# Mutating a nanobody against a Campylobacterales acylphosphatase

The surface covered by this nanobody included a glycine- and valine-rich stretch leading to a tryptophan, a neighboring asparagine-leucine-proline patch, and a pair of arginines. It belonged to an acylphosphatase from Campylobacterales, and offered nonpolar surface, accessible backbone and positive charge.

Target sequence: MKRYRCIVKGVVQGVWYRKHVAEAAEAAGFLGYVQNLPDGSVEAVADMEAERLEEFEKILKKGSPLSQVESIVCEEVPYDTPFHDFRIVR

Starting nanobody: EVQLVESGGGVVQPGGSLRLSCAASGSVLSLNIMAWYRQAPGKQRELVALINPADLTVSADSVKGRFTISRVNAKDTVYLQMNSLRPEDTALYYCYMLGFLGGIEEEYWGQGTLVTVSS

Predicted starting complex, target first:
């Protein structure tokens, strides 16, 4: 079990991106959060086995009907407070 | 206080064109999401077009190829060029801004400008 922090760039704010990602991530059993960043990107942080990172990246790539994802960069980060759901952070 | 003031609405025949303008004033957020929404009578408000801080754009399928969002940051103005207008484009059109003020995500809405497409 590892924690991954992903930065998603593109048209990903104002298009219900966080809502669709949070719903799909929760349905797939991921725990974590998504948050809009001031530079127009989205931060997605989730706990998973490393083998599931590709599945999580597919959720982030799909996004919402109107989103356009240009890049996703994920990196492993140290654990902090445990996640108990998948939520939108504002 | 950020204010968004739309203009350019009016009555136009089917097949016509209009250009909407949205002038932003107040606190200026240099990397804002800007968008146009519309609401027809008895309908939910819907996204028409959006432009992000990198000038990437998306549009609703119903307006693709006909409407173009753009902005001129030096004028603090966002535009919606509407071509090949149809009766179903009749709606109140709202300017929208999503920005961060002091690290806090804030939404801003204009008052709306009415577009009527009829013969």
């Amino acid at each position: 079990m590892k924690r991954y922090r992903c930065i998603v760039k593109g048209v990903v704010q104002g298009v219900w991106y966080r809502k669709h990602v949070a719903e799909a991530a929760e349905a797939a059993g991921f725990l974590g959060y998504v948050q809009n960043l001031p530079d127009g990107s989205v931060e997605a942080v989730a706990d998973m086995e490393a083998e599931r990172l590709e599945e999580f990246e597919k959720i982030l790539k799909k996004g919402s009907p109107l989103s356009q994802v240009e890049s996703i960069v994920c990196e492993e980060v140290p654990y902090d407070t445990p996640f108990h759901d998948f939520r939108i952070v504002r | 206080e950020v204010q968004l003031v739309e203009s350019g609405g009016g009555v136009v025949q089917p097949g016509g064109s209009l250009r909407l303008s949205c002038a932003a004033s107040g606190s200026v957020l240099s990397l804002n999401i800007m968008a146009w929404y519309r609401q027809a009578p008895g309908k939910q408000r819907e996204l028409v077009a959006l432009i992000n801080p990198a000038d990437l754009t998306v549009s609703a399928d119903s307006v693709k190829g006909r409407f173009t969002i753009s902005r001129v940051n030096a004028k603090d103005t966002v535009y919606l060029q509407m071509n090949s207008l149809r009766p179903e484009d009749t709606a109140l059109y709202y300017c929208y801004m999503l920005g961060f003020l002091g690290g806090i995500e804030e939404e801003y809405w204009g008052q709306g400008t009415l577009v009527t497409v009829s013969s």

Nothing was tested at the bench, so every structure and binding effect here is a model's prediction. Residues are numbered sequentially along each chain, without an antibody numbering scheme.

At the start, the binder's I33 in CDR1 lay against target Q13, and its framework L47 against target W16. In CDR2, L50 covered target G14, N52 hydrogen-bonded to the backbone of target G10, L56 rested on target G10, V11 and E70, and V58 met target V11 and Q68. In CDR3, F100 covered target N36, L37 and P38, while E105 formed salt bridges with target R18 and R90 and both hydrogen-bonded to and leaned on target N36.

Every mutation was in the binder, and each trial was built on and compared with the baseline, the best design up to that point.

## Trial 1: I33->V and L56->G

The predicted effect of I33->V with L56->G was positive. The shorter V33 only grazed target Q13, and G56 gave up leucine's contacts with target G10 and E70, retaining just a brush with V11. The lost packing was apparently dispensable, though the contacts did not explain the gain. Both mutations entered the baseline.

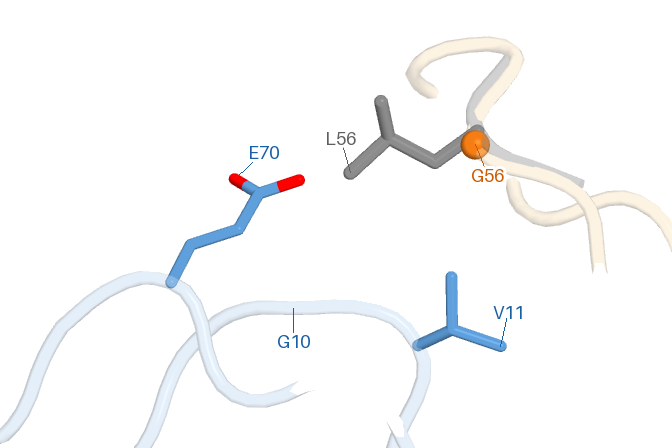
L56->G, with the old side chain in gray, the new residue in orange, and target G10, V11 and E70 in blue. These views use one predicted model apiece and draw its polar contacts as dashes; the text follows the consensus of the predictions, so the two can differ.

## Trial 2: L31->Y and F100->Y

L31->Y with F100->Y came out behind in the prediction. In CDR1, Y31 hardly reached target P38, much like leucine. Y100 stayed on target N36, L37 and P38 and added a hydrogen bond to target Q13, but binder E105 stopped packing against target N36. Neither mutation was kept.

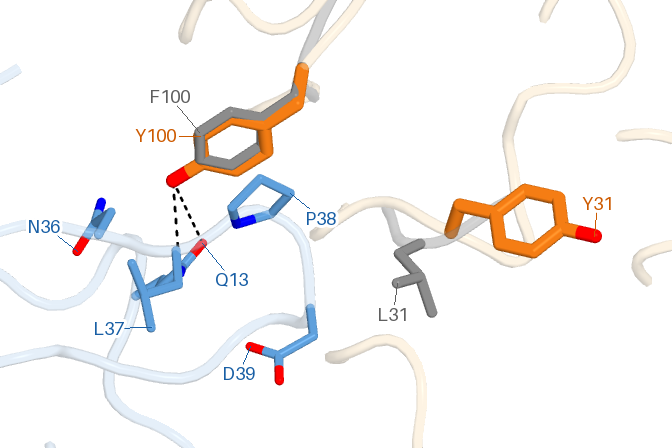
F100->Y and L31->Y beside target Q13, N36, L37, P38 and D39.

## Trial 3: L50->I, N52->D and T57->I

Together, L50->I, N52->D and T57->I were computed to be strongly unfavorable. The model could not place this CDR2 variant reliably, so its contacts were unknown. Previously, L50 had covered target G14, N52 had bonded to the target G10 backbone, and T57 had skimmed target V11 and Q68. Aspartate lacks asparagine's side-chain hydrogen-bond donor, a plausible problem, although the other mutations could have contributed.

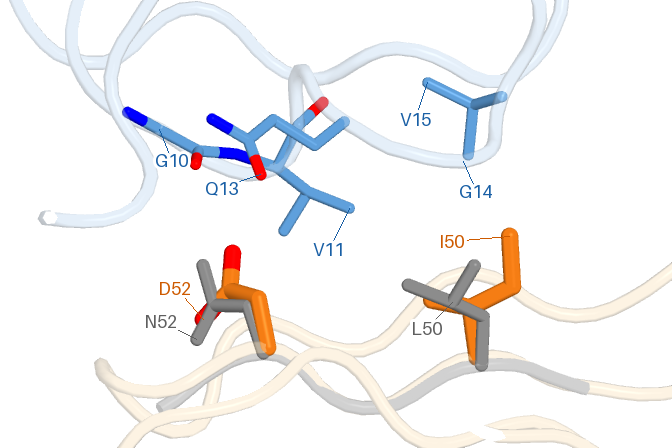
L50->I and N52->D laid onto the baseline pose, with target G10, V11, Q13, G14 and V15.

## Trial 4: L31->F, S59->W and F100->L

With L31->F, S59->W and F100->L, the nanobody was less likely to bind, by the model. The larger rings added little: F31 remained marginal to target P38, as did W59 in CDR2 to target L66. L100 still reached target N36, L37 and P38, but binder E105 again lost its packing against N36. The baseline stayed.

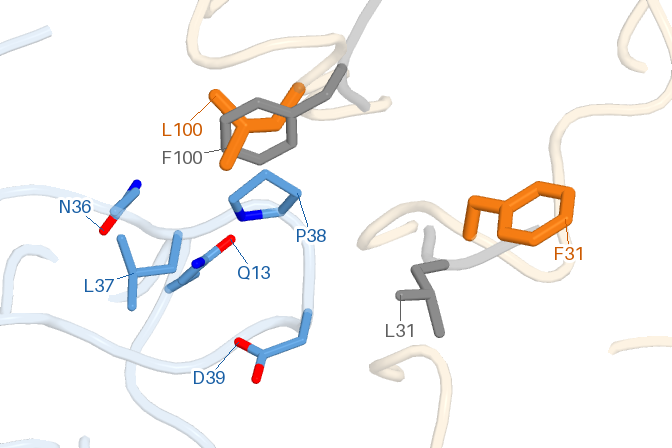
F100->L and L31->F near target Q13, N36, L37, P38 and D39.

## Trial 5: F100->Y

On its own, F100->Y had a negative predicted effect. The ring kept its place on target N36, L37 and P38 and gained a hydrogen bond to target Q13, while binder E105 lost its close fit against target N36. The hydroxyl may have cost more in shed water and disturbed neighbors than its bond returned. Phenylalanine was retained.

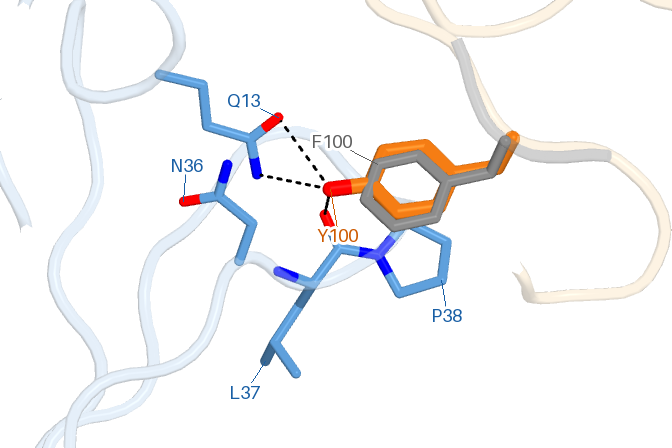
F100->Y with target Q13, N36, L37 and P38.

## Trial 6: L31->Y, P53->S and D55->G

The combination of L31->Y, P53->S and D55->G came out ahead in the prediction. Position 31 lost its faint contact with target P38, and CDR2 positions 53 and 55 had no lasting target contact before or after.

Elsewhere, binder N32 gained hydrogen bonds to target Q13 and the P38 backbone, and binder V33 settled against Q13 as binder L98 left it. This suggested an indirect effect on loop shape, which could not be assigned to any one mutation. All three were carried forward.

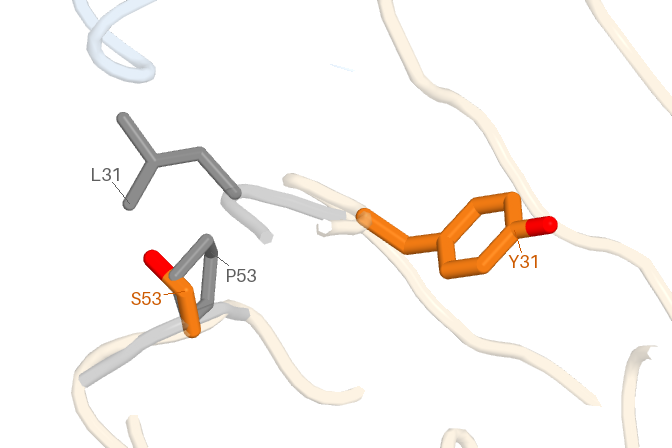
L31->Y and P53->S, with the old binder laid onto the new pose and no target residue close enough to draw.

## Trial 7: N32->V, L50->F and E105->D

N32->V, L50->F and E105->D made binding far less likely, by the model, and were dropped. No trustworthy complex emerged. Valine could not reproduce N32's side-chain hydrogen bonding at target Q13 and P38, and phenylalanine may have been too bulky where L50 met target G14 and V15. Aspartate kept E105's charge but had less reach toward target R18 and N36. Any of these could have mattered.

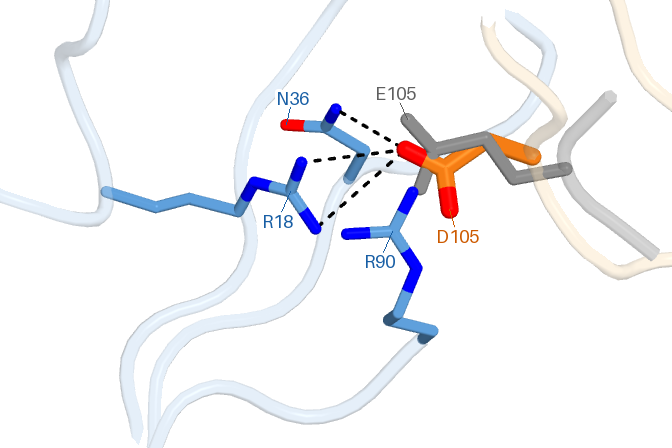
E105->D with target R18, N36 and R90.

## Trial 8: F100->Y and E106->R

Pairing F100->Y with E106->R was computed to be unfavorable. Y100 still lay on target L37 and P38, but exchanged packing against target N36 for a hydrogen bond to its backbone. Binder E105 also lost its packing there, while position 106 in CDR3 never steadily engaged the target. The result agreed with that for tyrosine alone, and the baseline stood.

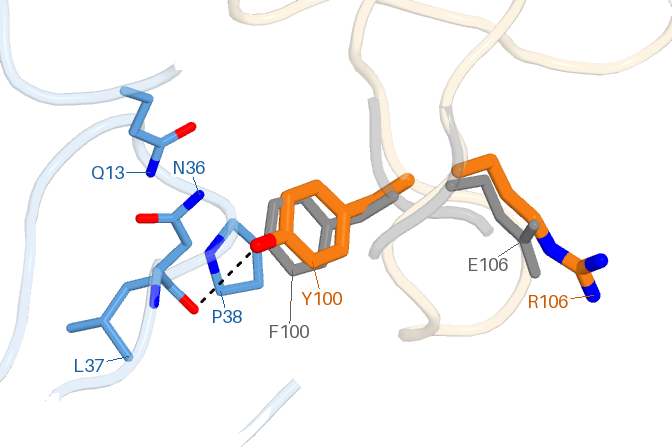
F100->Y and E106->R, shown with target Q13, N36, L37 and P38.

## Trial 9: G103->W

G103->W came out about level in the prediction. Where the CDR3 glycine had made no stable contact, tryptophan lay against target L37 and P38, and binder L98 regained target Q13. Covering more of this nonpolar patch brought no clear benefit, so glycine stayed.

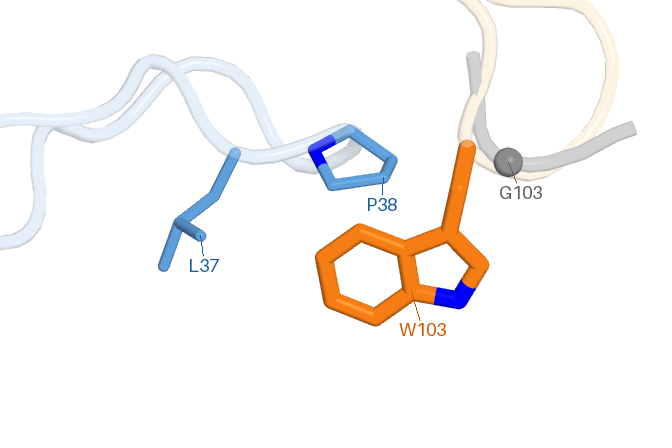
G103->W beside target L37 and P38.

## Trial 10: N32->Y, G56->S and E105->L

The predicted effect of N32->Y, G56->S and E105->L was strongly negative, and none was kept. The variant's placement was too uncertain to read contacts from. Leucine could supply neither E105's salt bridge to target R18 nor its hydrogen bond to target N36, a likely cost. However, tyrosine also put a large ring where N32 had fitted among target Q13, P38 and G40, and serine added a side chain near target V11.

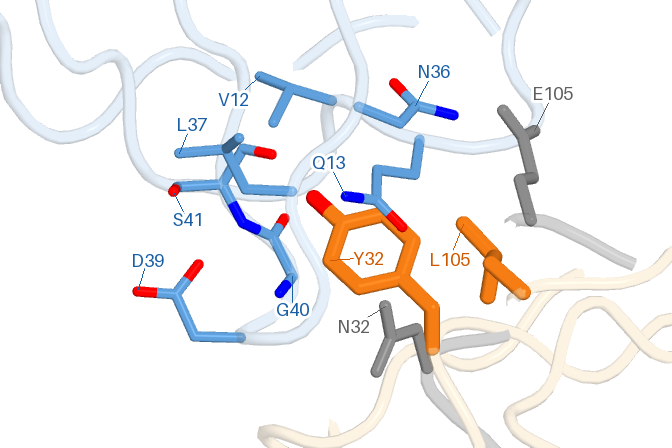
N32->Y and E105->L laid onto the baseline pose, with target residues including Q13, N36, L37, D39 and G40.

## Trial 11: N52->R

The single mutation N52->R came out far behind in the prediction. Arginine leaned on target V11 instead of hydrogen-bonding to the G10 backbone. Binder L50 also lost target V15, and binder T57 lost its backbone hydrogen bond with target Q68. A new bond from binder Y37 to the target G14 backbone did not compensate. The site probably suited a short, neutral amide that let CDR2 sit close, and N52 was retained.

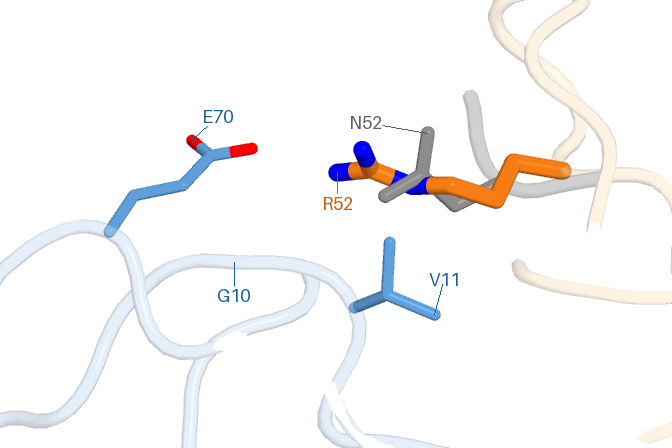
N52->R with target G10, V11 and E70.

## Trial 12: N32->S, T57->I and V58->I

By the model, N32->S, T57->I and V58->I left the nanobody less likely to bind. S32 kept the hydrogen bond to target Q13 but lost target P38 and G40, and I57 lost the backbone hydrogen bond with target Q68. I58 extended its reach from target V11 to L66 and Q68, while binder L50 slipped off target V15. The extra nonpolar contact seemingly failed to offset these losses, and the set was discarded.

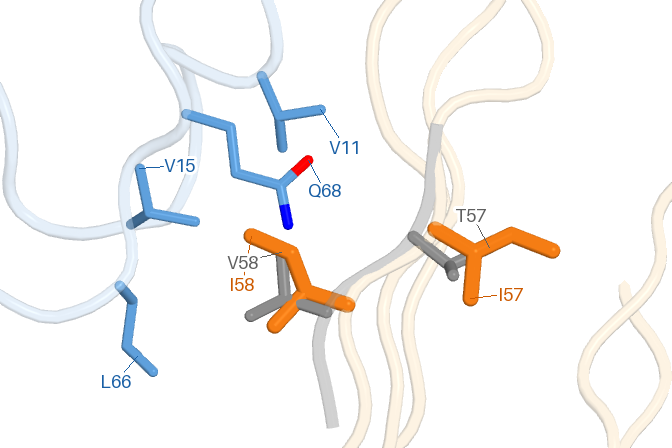
V58->I and T57->I near target V11, V15, L66 and Q68.

## Trial 13: N52->Y, T57->L and F100->T

N52->Y, T57->L and F100->T were computed to be highly unfavorable, leaving the baseline unchanged. The model found no dependable binding arrangement. Tyrosine may have crowded the spot where N52 bonded to target G10, and threonine offered much less surface than F100 for target N36, L37 and P38. T57's backbone bond with target Q68 might also have suffered.

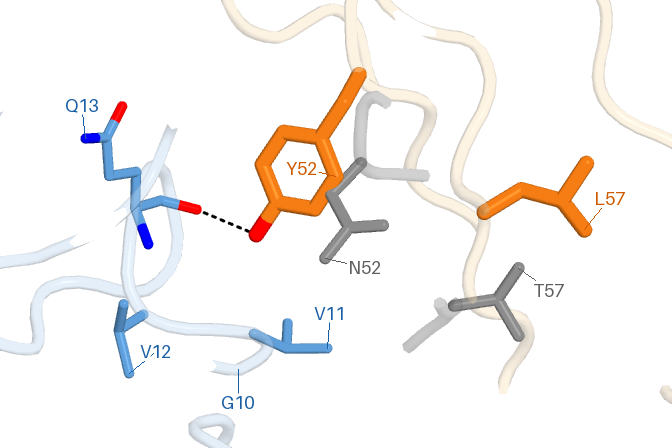
N52->Y and T57->L with target G10, V11, V12 and Q13.

## Trial 14: G103->W and I104->V

For G103->W with I104->V, the predicted effect was roughly neutral. Unlike glycine, W103 reached target P38, while its CDR3 neighbor made no persistent contact as either isoleucine or valine. Bulk at 103 again appeared tolerated but unrewarded, and neither mutation was adopted.

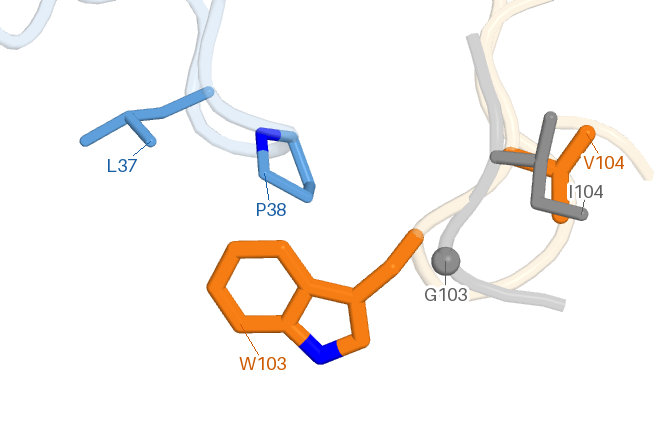
G103->W and I104->V beside target L37 and P38.

## Trial 15: L29->P

L29->P was computed to be favorable. Neither residue at this CDR1 position held any steady contact with the target, yet the interface rearranged. Binder Y31 came to rest on target D39 and G40, and binder L98 on target Q13. Meanwhile, binder N32 lost its hydrogen bonds to target Q13 and P38, and binder V33 left Q13. Proline restricts the backbone and may have favored a better-fitting loop shape. It joined the baseline.

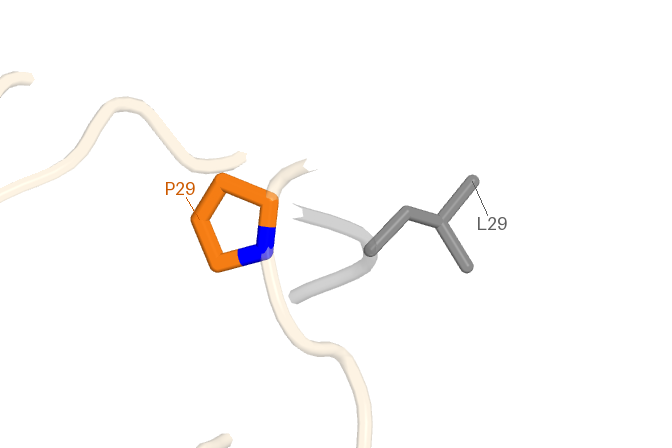
L29->P, with no target residue near enough to be drawn.

## Trial 16: Y31->K and F100->L

Y31->K with F100->L fell behind in the prediction and was not kept. K31 still touched target D39, though without a salt bridge, and lost target G40. L100 held target N36 and P38 but lost L37, while binder V33 regained target Q13. Flat rings may have covered these surfaces better, but the two effects were not separated.

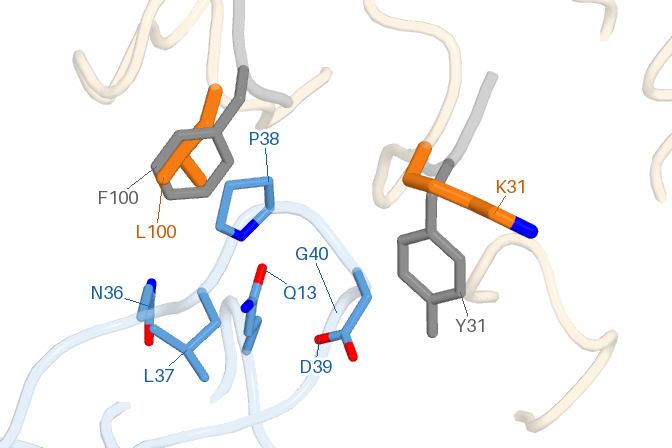
F100->L and Y31->K with target Q13, N36, L37, P38, D39 and G40.

## Trial 17: L50->S and F100->M

L50->S with F100->M had a large negative predicted effect, and both were dropped. The model could not settle on a convincing complex. Serine removed most of the nonpolar side chain that had covered target G14 and V15, and methionine replaced the rigid ring over target N36, L37 and P38 with a flexible chain. Poorer packing at either site could have been responsible.

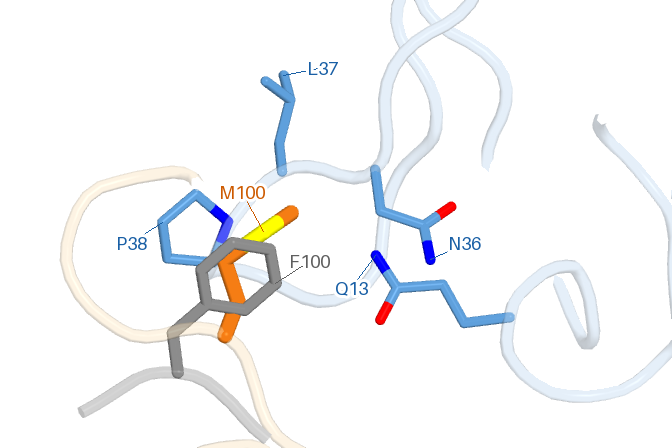
F100->M laid onto the baseline pose, with target Q13, N36, L37 and P38.

## The resulting design

The best design came from trial 15 and carried L29->P, L31->Y, I33->V, P53->S, D55->G and L56->G. It came out far ahead of the start in the prediction, with a confidently modelled interface.

Final sequence: EVQLVESGGGVVQPGGSLRLSCAASGSVPSYNVMAWYRQAPGKQRELVALINSAGGTVSADSVKGRFTISRVNAKDTVYLQMNSLRPEDTALYYCYMLGFLGGIEEEYWGQGTLVTVSS

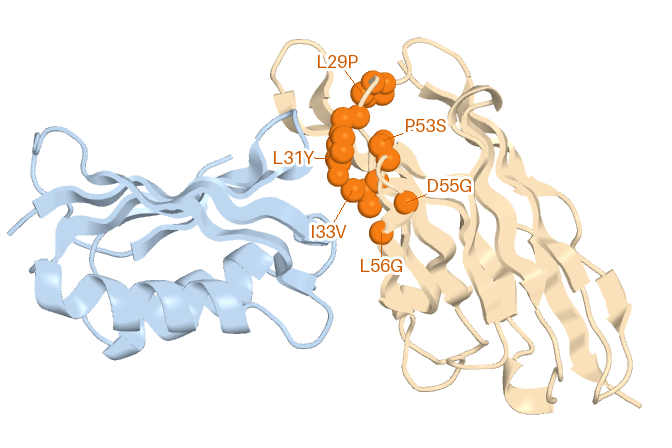
The whole final complex, with the target pale blue, the binder pale orange, and side chains that differ from the start as orange spheres.

## What this target wants from a binder

The predictions favored a short, neutral amide at binder position 52 for the target G10 backbone, and phenylalanine at 100 over target N36, L37 and P38. Single mutations supported both preferences. They also favored keeping leucine at 50 on target G14 and V15, and a long acidic side chain at 105 for target R18, R90 and N36, though that evidence came only from combined mutations.

Around this core, the preferred design placed aromatic Y31 on target D39 and G40, and nonpolar L47, V58 and L98 on target W16, V11 with Q68, and Q13, respectively. Binder L47 and L98 were never varied. The predicted gains came from changes in CDR1 and CDR2 that left the core residues intact, including a proline at 29 with no steady target contact of its own.

The predictions argued against arginine at binder position 52 and tyrosine at 100, and against every tested combination that replaced L50, N52, F100 or E105. Extra bulk at 103 earned nothing, and a new hydrogen bond or broader contact was no reason in itself to expect tighter binding.